Biochemist: Which surface of the target does the binder cover? The target is a DjlA N-terminal domain-containing co-chaperone protein from Alphaproteobacteria, and the binder is a nanobody.

Target sequence: MPDRTTLSPEDALVAIMVAVSVSDEAIQTSELVKIHGLVNNLPVFADYDADHLKTMATLVFDLFEEEDGLDALFGLVEQALPDRLYETAYALACDVAAADGRLDQIELRFLMELRYALDIDRLAAAAIERGARARHMTL

Starting nanobody: DVQLVESGGGLVQPGGSLRLSCAASESIFRLGAMAWYRQGPGEQRELVAVITSRGTAAYADSVKGRFTISRDNAKNMVYLLMSNLRPEDTAVYYCNRVPPGPWGQGTQVTVSS

The two are predicted to dock like this:
């Protein structure tokens, strides 16, 4: 009986990244590989179990099929994520949104809702967004 | 019509088990994800476990491996099986939707030797 899914701060960050990636459809294997790449490159995920990533993706998809799914996701994130990591969550969401090379209205709406849900200072959010854009520029 | 009725609490020795039940109105249950929360003396209410309408569950670190959330969608019921209970699990336990709406009365769990 699987009872090993834990909603840790790392899981909350992964949930946010999944939510940005799949805001309008079921997650694809290529999307999971992209998220794995981000998880593997950041110090906050140094001890993160990759099996949790698949479980968190399933959780996010289940929530998005529900009537109040976005609010439920943000409620869970707020419970799991300490305040000091709220800007980290926003930065990861911005990086995922910017990395696709396409930024649609659904992703923009998700980022705005996330900023409000986490009560991220407007100047901090703007700086984070600019940093993400800068990292994803092409020549 | 927000109705949440928690039951199944009680006094139990450390290492013991309890099964909490939550009867939720159809209007709450229809919204999807359900959760158990708890509030110890002088503490903030904290999330213990969540379960989606499709049955995907996640747990707070403090209860990992000891608690199991489940649901019966036909009966609008949510359950929390608590095992290997510790004194720090002493709290009033509440069920709710996620994010929470108005709270029920909760059910007291006391773990004491």
């Amino acid at each position: 009986m699987p009872d090993r899914t834990t909603l840790s701060p790392e899981d909350a960050l992964v949930a946010i990244m999944v939510a940005v990636s799949v805001s309008d459809e079921a997650i694809q294997t290529s999307e999971l590989v992209k998220i794995h790449g981000l998880v593997n490159n950041l110090p906050v995920f140094a001890d993160y179990d990759a099996d949790h990533l698949k479980t968190m993706a399933t959780l996010v998809f289940d929530l998005f099929e529900e009537e109040d799914g976005l609010d439920a996701l943000f409620g869970l994130v707020e419970q799991a994520l300490p305040d000091r990591l709220y800007e980290t969550a926003y930065a990861l969401a911005c990086d995922v949104a910017a990395a696709d090379g396409r930024l649609d209205q659904i992703e923009l709406r998700f980022l705005m809702e996330l900023r409000y849900a986490l009560d991220i200072d407007r100047l901090a959010a703007a700086a984070i967004e600019r940093g993400a854009r800068a990292r994803h520029m092409t020549l | 019509d927000v109705q949440l009725v928690e039951s199944g609490g009680g006094l139990v020795q450390p290492g013991g088990s309890l099964r909490l039940s939550c009867a939720a109105s159809e209007s709450i249950f229809r919204l999807g994800a359900m959760a158990w929360y708890r509030q110890g003396p002088g503490e903030q209410r904290e999330l213990v476990a969540v379960i989606t309408s499709r049955g995907t569950a996640a747990y707070a670190d403090s209860v990992k491996g000891r608690f199991t959330i489940s649901r019966d969608n036909a009966k609008n019921m949510v359950y929390l099986l608590m095992s290997n209970l510790r004194p720090e699990d002493t709290a009033v336990y509440y069920c709710n939707r996620v994010p929470p709406g108005p709270w029920g009365q909760g059910t007291q769990v006391t773990v004491s030797s």

Structural biologist: It covers two helices, the acidic loop between them and a stretch near the N-terminus. The nanobody's CDR2 lies against target Leu59, Asp62 and Leu63, its CDR1 reaches target Glu66, and its CDR3 meets target Asp68, Ala72 and Leu76. Numbering is sequential along each chain, with no antibody scheme. Every structure and effect on binding here comes from computation, not experiment.

Biochemist: Does A58V, in CDR2, do anything to binding at all?

Structural biologist: Yes, it is predicted to strengthen it. Binder Ala58 only grazes target Thr5, Leu7 and Leu59, whereas valine settles against both leucines, probably filling a hydrophobic gap. This candidate becomes the working design.

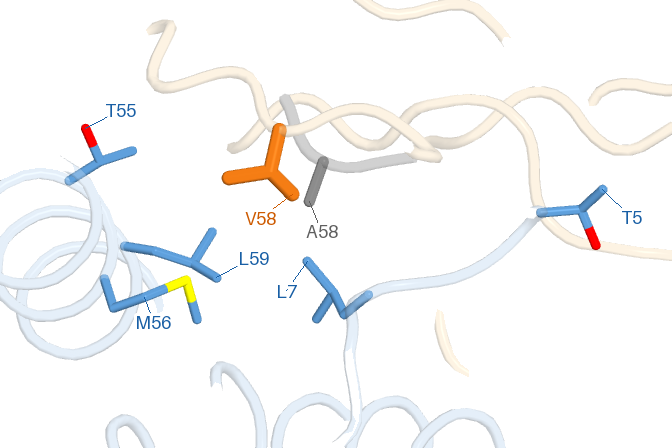
A58V beside target Thr5, Leu7 and Leu59, with the old side chain gray, the new one orange and target residues blue. Each close-up shows one of several predicted models, with close polar atoms joined by dashes; a bond that most other predictions lack is treated as absent in the text.

Biochemist: If A57P, next door, were the only difference from the working design, would binding remain the same?

Structural biologist: No, predicted binding would fall sharply. Binder Ala57 brushes target Thr55, while proline makes no lasting contact, and binder Thr56 loses target Leu59. Proline's constrained backbone may distort CDR2.

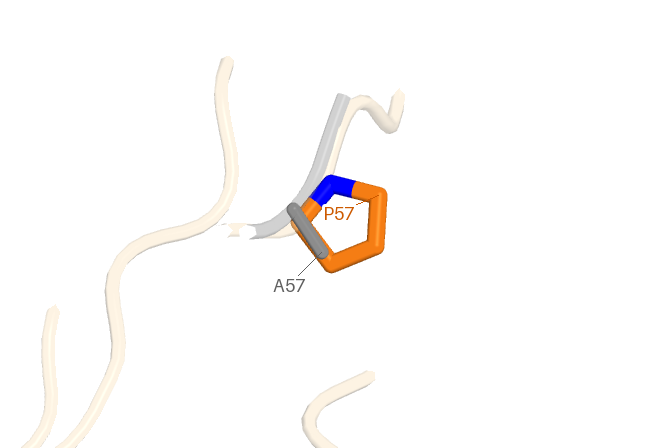
A57P, with no target residue close enough to draw.

Biochemist: Is A57L an improvement or a regression?

Structural biologist: A large predicted regression. Leucine finds no steady partner either, and binder Val58 loses target Leu7, although binder Arg30 gains a salt bridge to target Glu67. Both larger residues seem to unsettle their neighbours, so Ala57 stays.

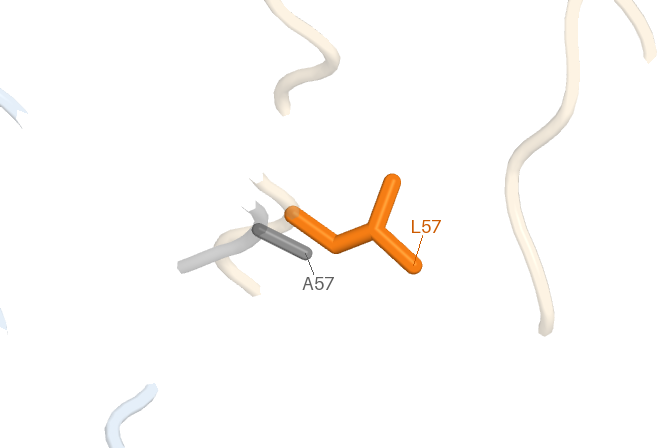
A57L, with no target residue near enough to show.

Biochemist: Does T56S, also in CDR2, affect binding?

Structural biologist: Yes, it is expected to weaken it greatly. Serine keeps threonine's hydrogen bond to target Asp62 and its contact with Leu59, but loses target Thr58. Binder Val58 also slips off target Leu7. Threonine's methyl group probably helps seat the loop.

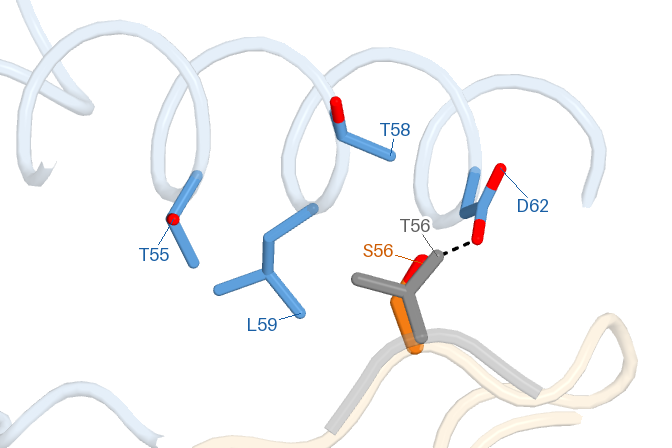
T56S with target Thr55, Thr58, Leu59 and Asp62.

Biochemist: With G32R in CDR1, would binding remain the same?

Structural biologist: No, it is predicted to increase. Glycine hardly reaches target Glu66, but arginine lies against target Glu67 and forms a salt bridge with Asp68. Binder Leu31 also gains a backbone hydrogen bond with target Glu67. A long, positive side chain plausibly suits this acidic loop, and it joins Val58 in the working design.

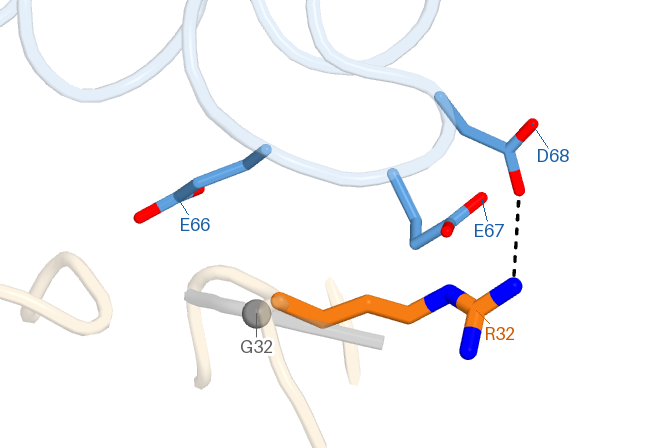
G32R beside target Glu66, Glu67 and Asp68.

Biochemist: Is Y59F, in CDR2, a step forward or back?

Structural biologist: Neither; it is predicted to perform on par. In the working design, binder Tyr59 only skims target Thr6. Phenylalanine makes backbone hydrogen bonds with target Thr5 and Leu7, as tyrosine does in the starting complex. The hydroxyl looks dispensable, but tyrosine stays.

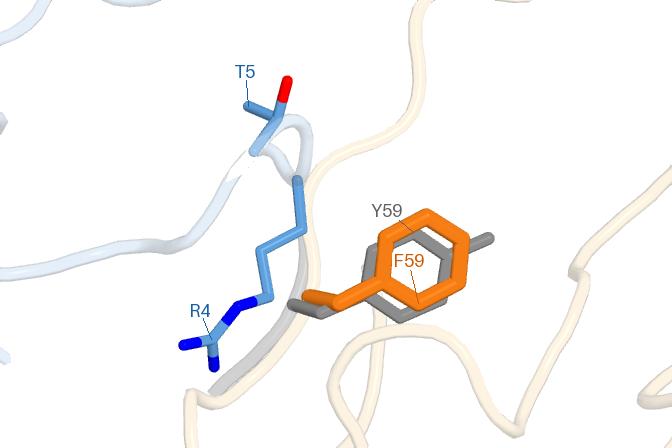
Y59F near target Arg4 and Thr5.

Biochemist: Does Y59N do anything to binding?

Structural biologist: Not really, it's neutral in the prediction. Asparagine trades the light touch on target Thr6 for a backbone hydrogen bond with target Leu7. Such a bond needs no aromatic ring, which may explain the tolerance. The working design is unchanged.

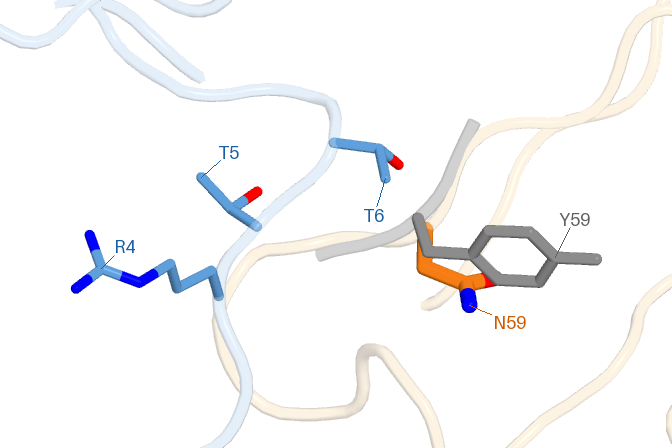
Y59N near target Arg4, Thr5 and Thr6.

Biochemist: If A33V/S53W, spanning CDR1 and CDR2, were the only difference, would binding hold steady?

Structural biologist: No, modelled binding would drop steeply. Both positions keep their backbone hydrogen bonds to target Glu66, and valine adds contact with target Ala72. Tryptophan still rests on Glu66 but lacks serine's additional hydrogen bond to it. Crowding is plausible, though I can't tell which replacement is responsible.

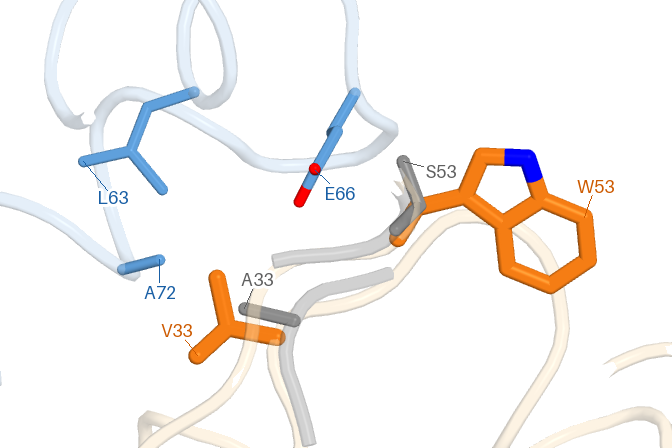
A33V/S53W with target Leu63, Glu66 and Ala72.

Biochemist: How does V58R compare with the working design?

Structural biologist: It is a major predicted regression. Valine sits against target Leu59, whereas the arginine candidate yields no reliable bound arrangement, so I can't describe its contacts. A long, charged side chain presumably fits poorly among the target's leucines.

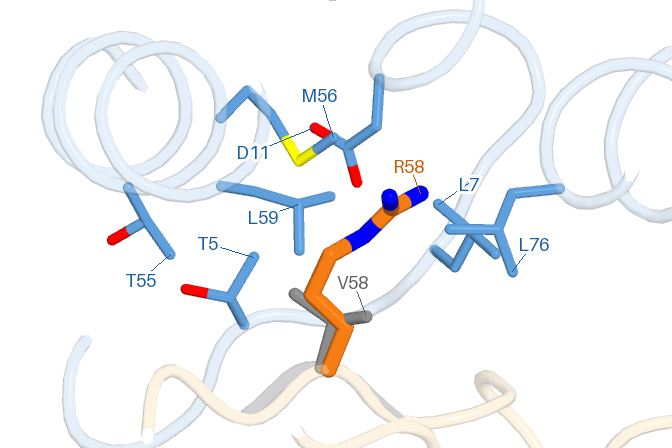
V58R laid onto the earlier design's pose, near target Leu7, Asp11, Met56 and Leu59.

Biochemist: Does V50A/S53N, both in CDR2, change binding?

Structural biologist: Yes, it is predicted to strengthen it. Alanine, like valine, just brushes target Leu76. Asparagine keeps the packing and backbone hydrogen bond to target Glu66 but drops serine's additional bond. Elsewhere, binder Leu47 gains a backbone hydrogen bond to target Gln79, and binder Thr52 regains contact with target Leu63. The nanobody may sit more snugly, but neither replacement can take the credit alone. Both enter the working design.

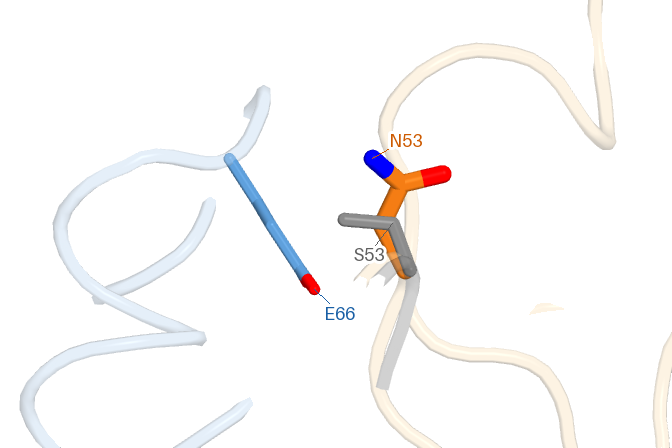
S53N beside target Glu66.

Biochemist: With Y59S as the only difference, would binding remain the same?

Structural biologist: Yes, it is expected to stay about level. Binder Tyr59 now leans on target Arg4 and forms backbone hydrogen bonds with Thr5 and Leu7. Serine loses the Arg4 contact but keeps both bonds, again suggesting that the main chain does the work. Tyrosine is retained.

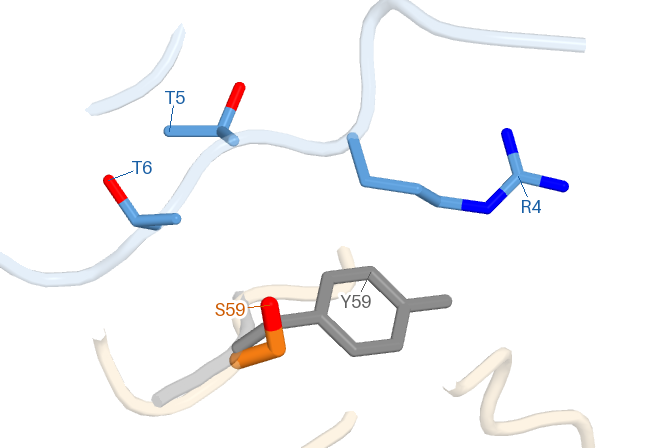
Y59S alongside target Arg4, Thr5 and Thr6.

Biochemist: Is A33H, in CDR1, an improvement or a regression?

Structural biologist: A severe predicted regression. Histidine hydrogen-bonds to the backbone of target Asp62 and Leu63 and presses against Leu63 and Glu66. However, alanine's backbone bond to target Glu66 disappears, and binder Leu31 and Arg32 lose their hold on target Glu67. The bulkier side chain apparently levers CDR1 away from the acidic loop.

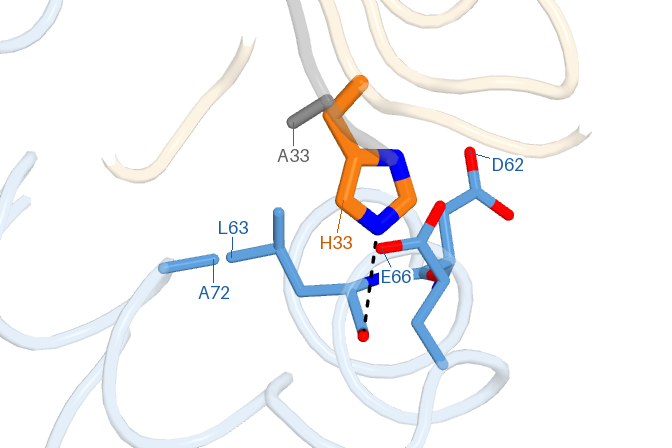
A33H among target Asp62, Leu63, Glu66 and Ala72.

Biochemist: Does R32Y make any difference to binding?

Structural biologist: Yes, it is predicted to weaken it drastically, and no trustworthy complex emerges. Arginine lies along target Glu67 and pairs with Asp68. Tyrosine cannot supply that salt bridge, and its rigid ring may also be hard to accommodate.

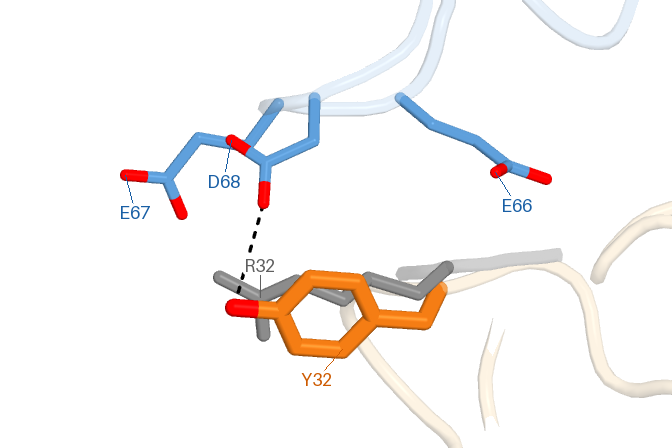
R32Y beside target Glu66, Glu67 and Asp68.

Biochemist: Would binding stay the same with R54E in CDR2?

Structural biologist: No, computed binding would fall heavily. Binder Arg54 forms salt bridges with target Asp62 and Glu65, while the glutamate candidate cannot be placed with confidence. Reversing the charge probably turns attraction into repulsion.

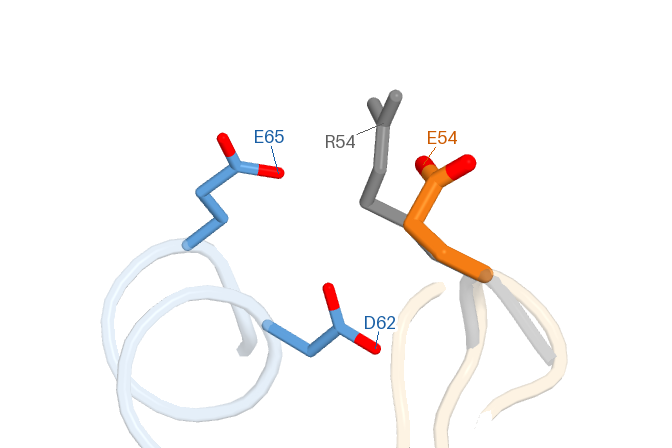
R54E laid onto the earlier design's pose, with target Asp62 and Glu65.

Biochemist: Is A50G better or worse than the working design?

Structural biologist: Far worse, by prediction. Alanine's faint contact with target Leu76 goes, and binder Lys64 loses target Thr6. Those small changes don't explain so large a drop. Glycine might loosen the strand leading into CDR2, which alanine and valine both support better.

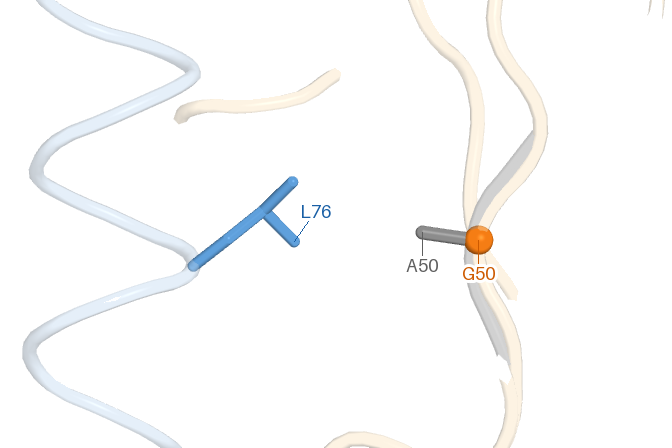
A50G near target Leu76.

Biochemist: Does L31V/R32M, in CDR1, affect binding?

Structural biologist: Yes, it is predicted to weaken it. Valine still touches target Glu67 but lacks leucine's backbone hydrogen bond with it. Methionine gives up Glu67 and rests on target Asp68 without arginine's salt bridge. Binder Arg54 also loses its bridge to target Asp62. Weaker charge pairing is a likely contributor, though the two replacements can't be separated.

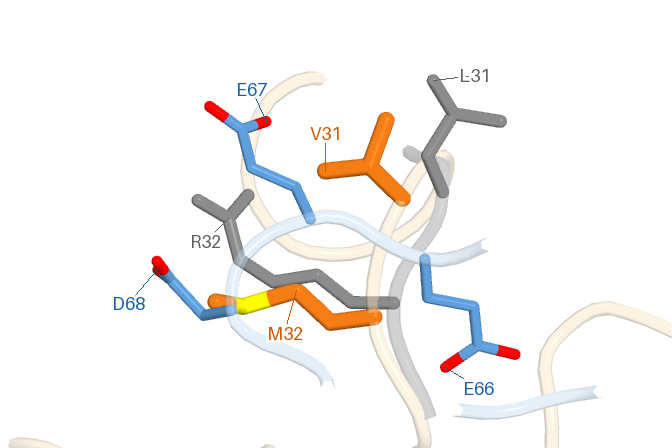
L31V/R32M with target Glu66, Glu67 and Asp68.

Biochemist: If V98W, in CDR3, were the only difference, would binding be unchanged?

Structural biologist: No, it is expected to decrease greatly. Tryptophan keeps valine's contacts with target Ala72 and Leu76 and adds Leu63. But binder Thr52 loses that same Leu63, and binder Leu31 no longer nestles against target Glu67. The large ring seems to gain its contact by displacing other parts of the nanobody.

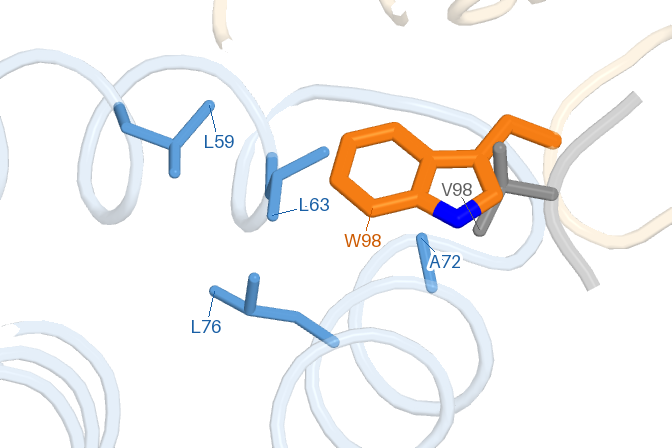
V98W among target Leu59, Leu63, Ala72 and Leu76.

Biochemist: Is R32N/V58E an improvement or a regression?

Structural biologist: A large predicted regression, with no dependable bound structure. The pair removes the charge that binder Arg32 offers target Asp68 and puts an acid where binder Val58 meets target Leu7. Either could be costly, and this candidate doesn't distinguish them.

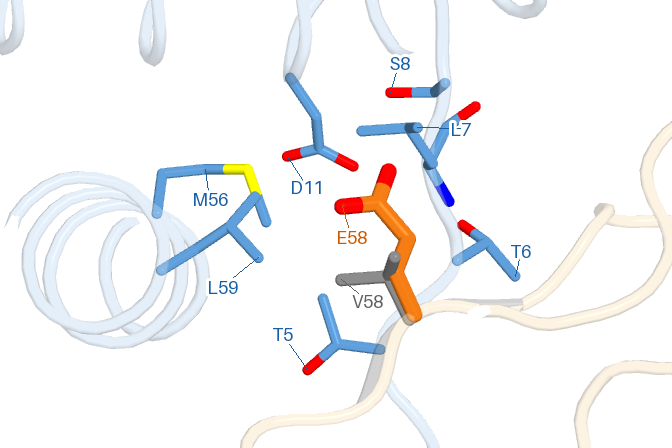
V58E laid onto the earlier design's pose, near target Leu7, Asp11, Met56 and Leu59.

Biochemist: Which design comes out best overall?

Structural biologist: The one carrying G32R/V50A/S53N/A58V. It is predicted to bind far better than the starting nanobody, and its interface is modelled with confidence.

Final nanobody: DVQLVESGGGLVQPGGSLRLSCAASESIFRLRAMAWYRQGPGEQRELVAAITNRGTAVYADSVKGRFTISRDNAKNMVYLLMSNLRPEDTAVYYCNRVPPGPWGQGTQVTVSS

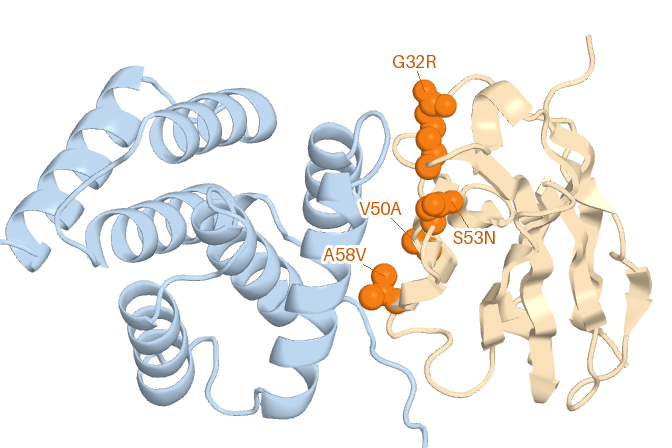
The whole final complex, with the target pale blue, the binder pale orange and side chains that differ from the start as orange spheres.

Biochemist: So what does this target want from a binder?

Structural biologist: The predictions favor positive charge facing its acidic patches: binder Arg32 at target Asp68, and binder Arg54 at target Asp62 and Glu65. Binder Thr52 and Thr56 add hydrogen bonds to Asp62, and position 56 prefers threonine to serine. Compact hydrophobic residues suit the nonpolar patches, with binder Val58 on target Leu7 and binder Val98 and Pro99 around target Ala72.

Backbone hydrogen bonds tie binder Leu31, Ala33 and Asn53 to target Glu66 and Glu67, and binder position 59 to the target's N-terminal stretch, where the binder's side chain matters little. Alanine is favored at binder positions 33 and 57, while Ala50 and Asn53 are supported as a pair.

The predictions argue against bulk at binder positions 33, 57 and 98, proline at 57, glycine at 50, charge at 58 and giving up either interface arginine, at 32 or 54. An added contact seems to help only when the surrounding loops keep their grip.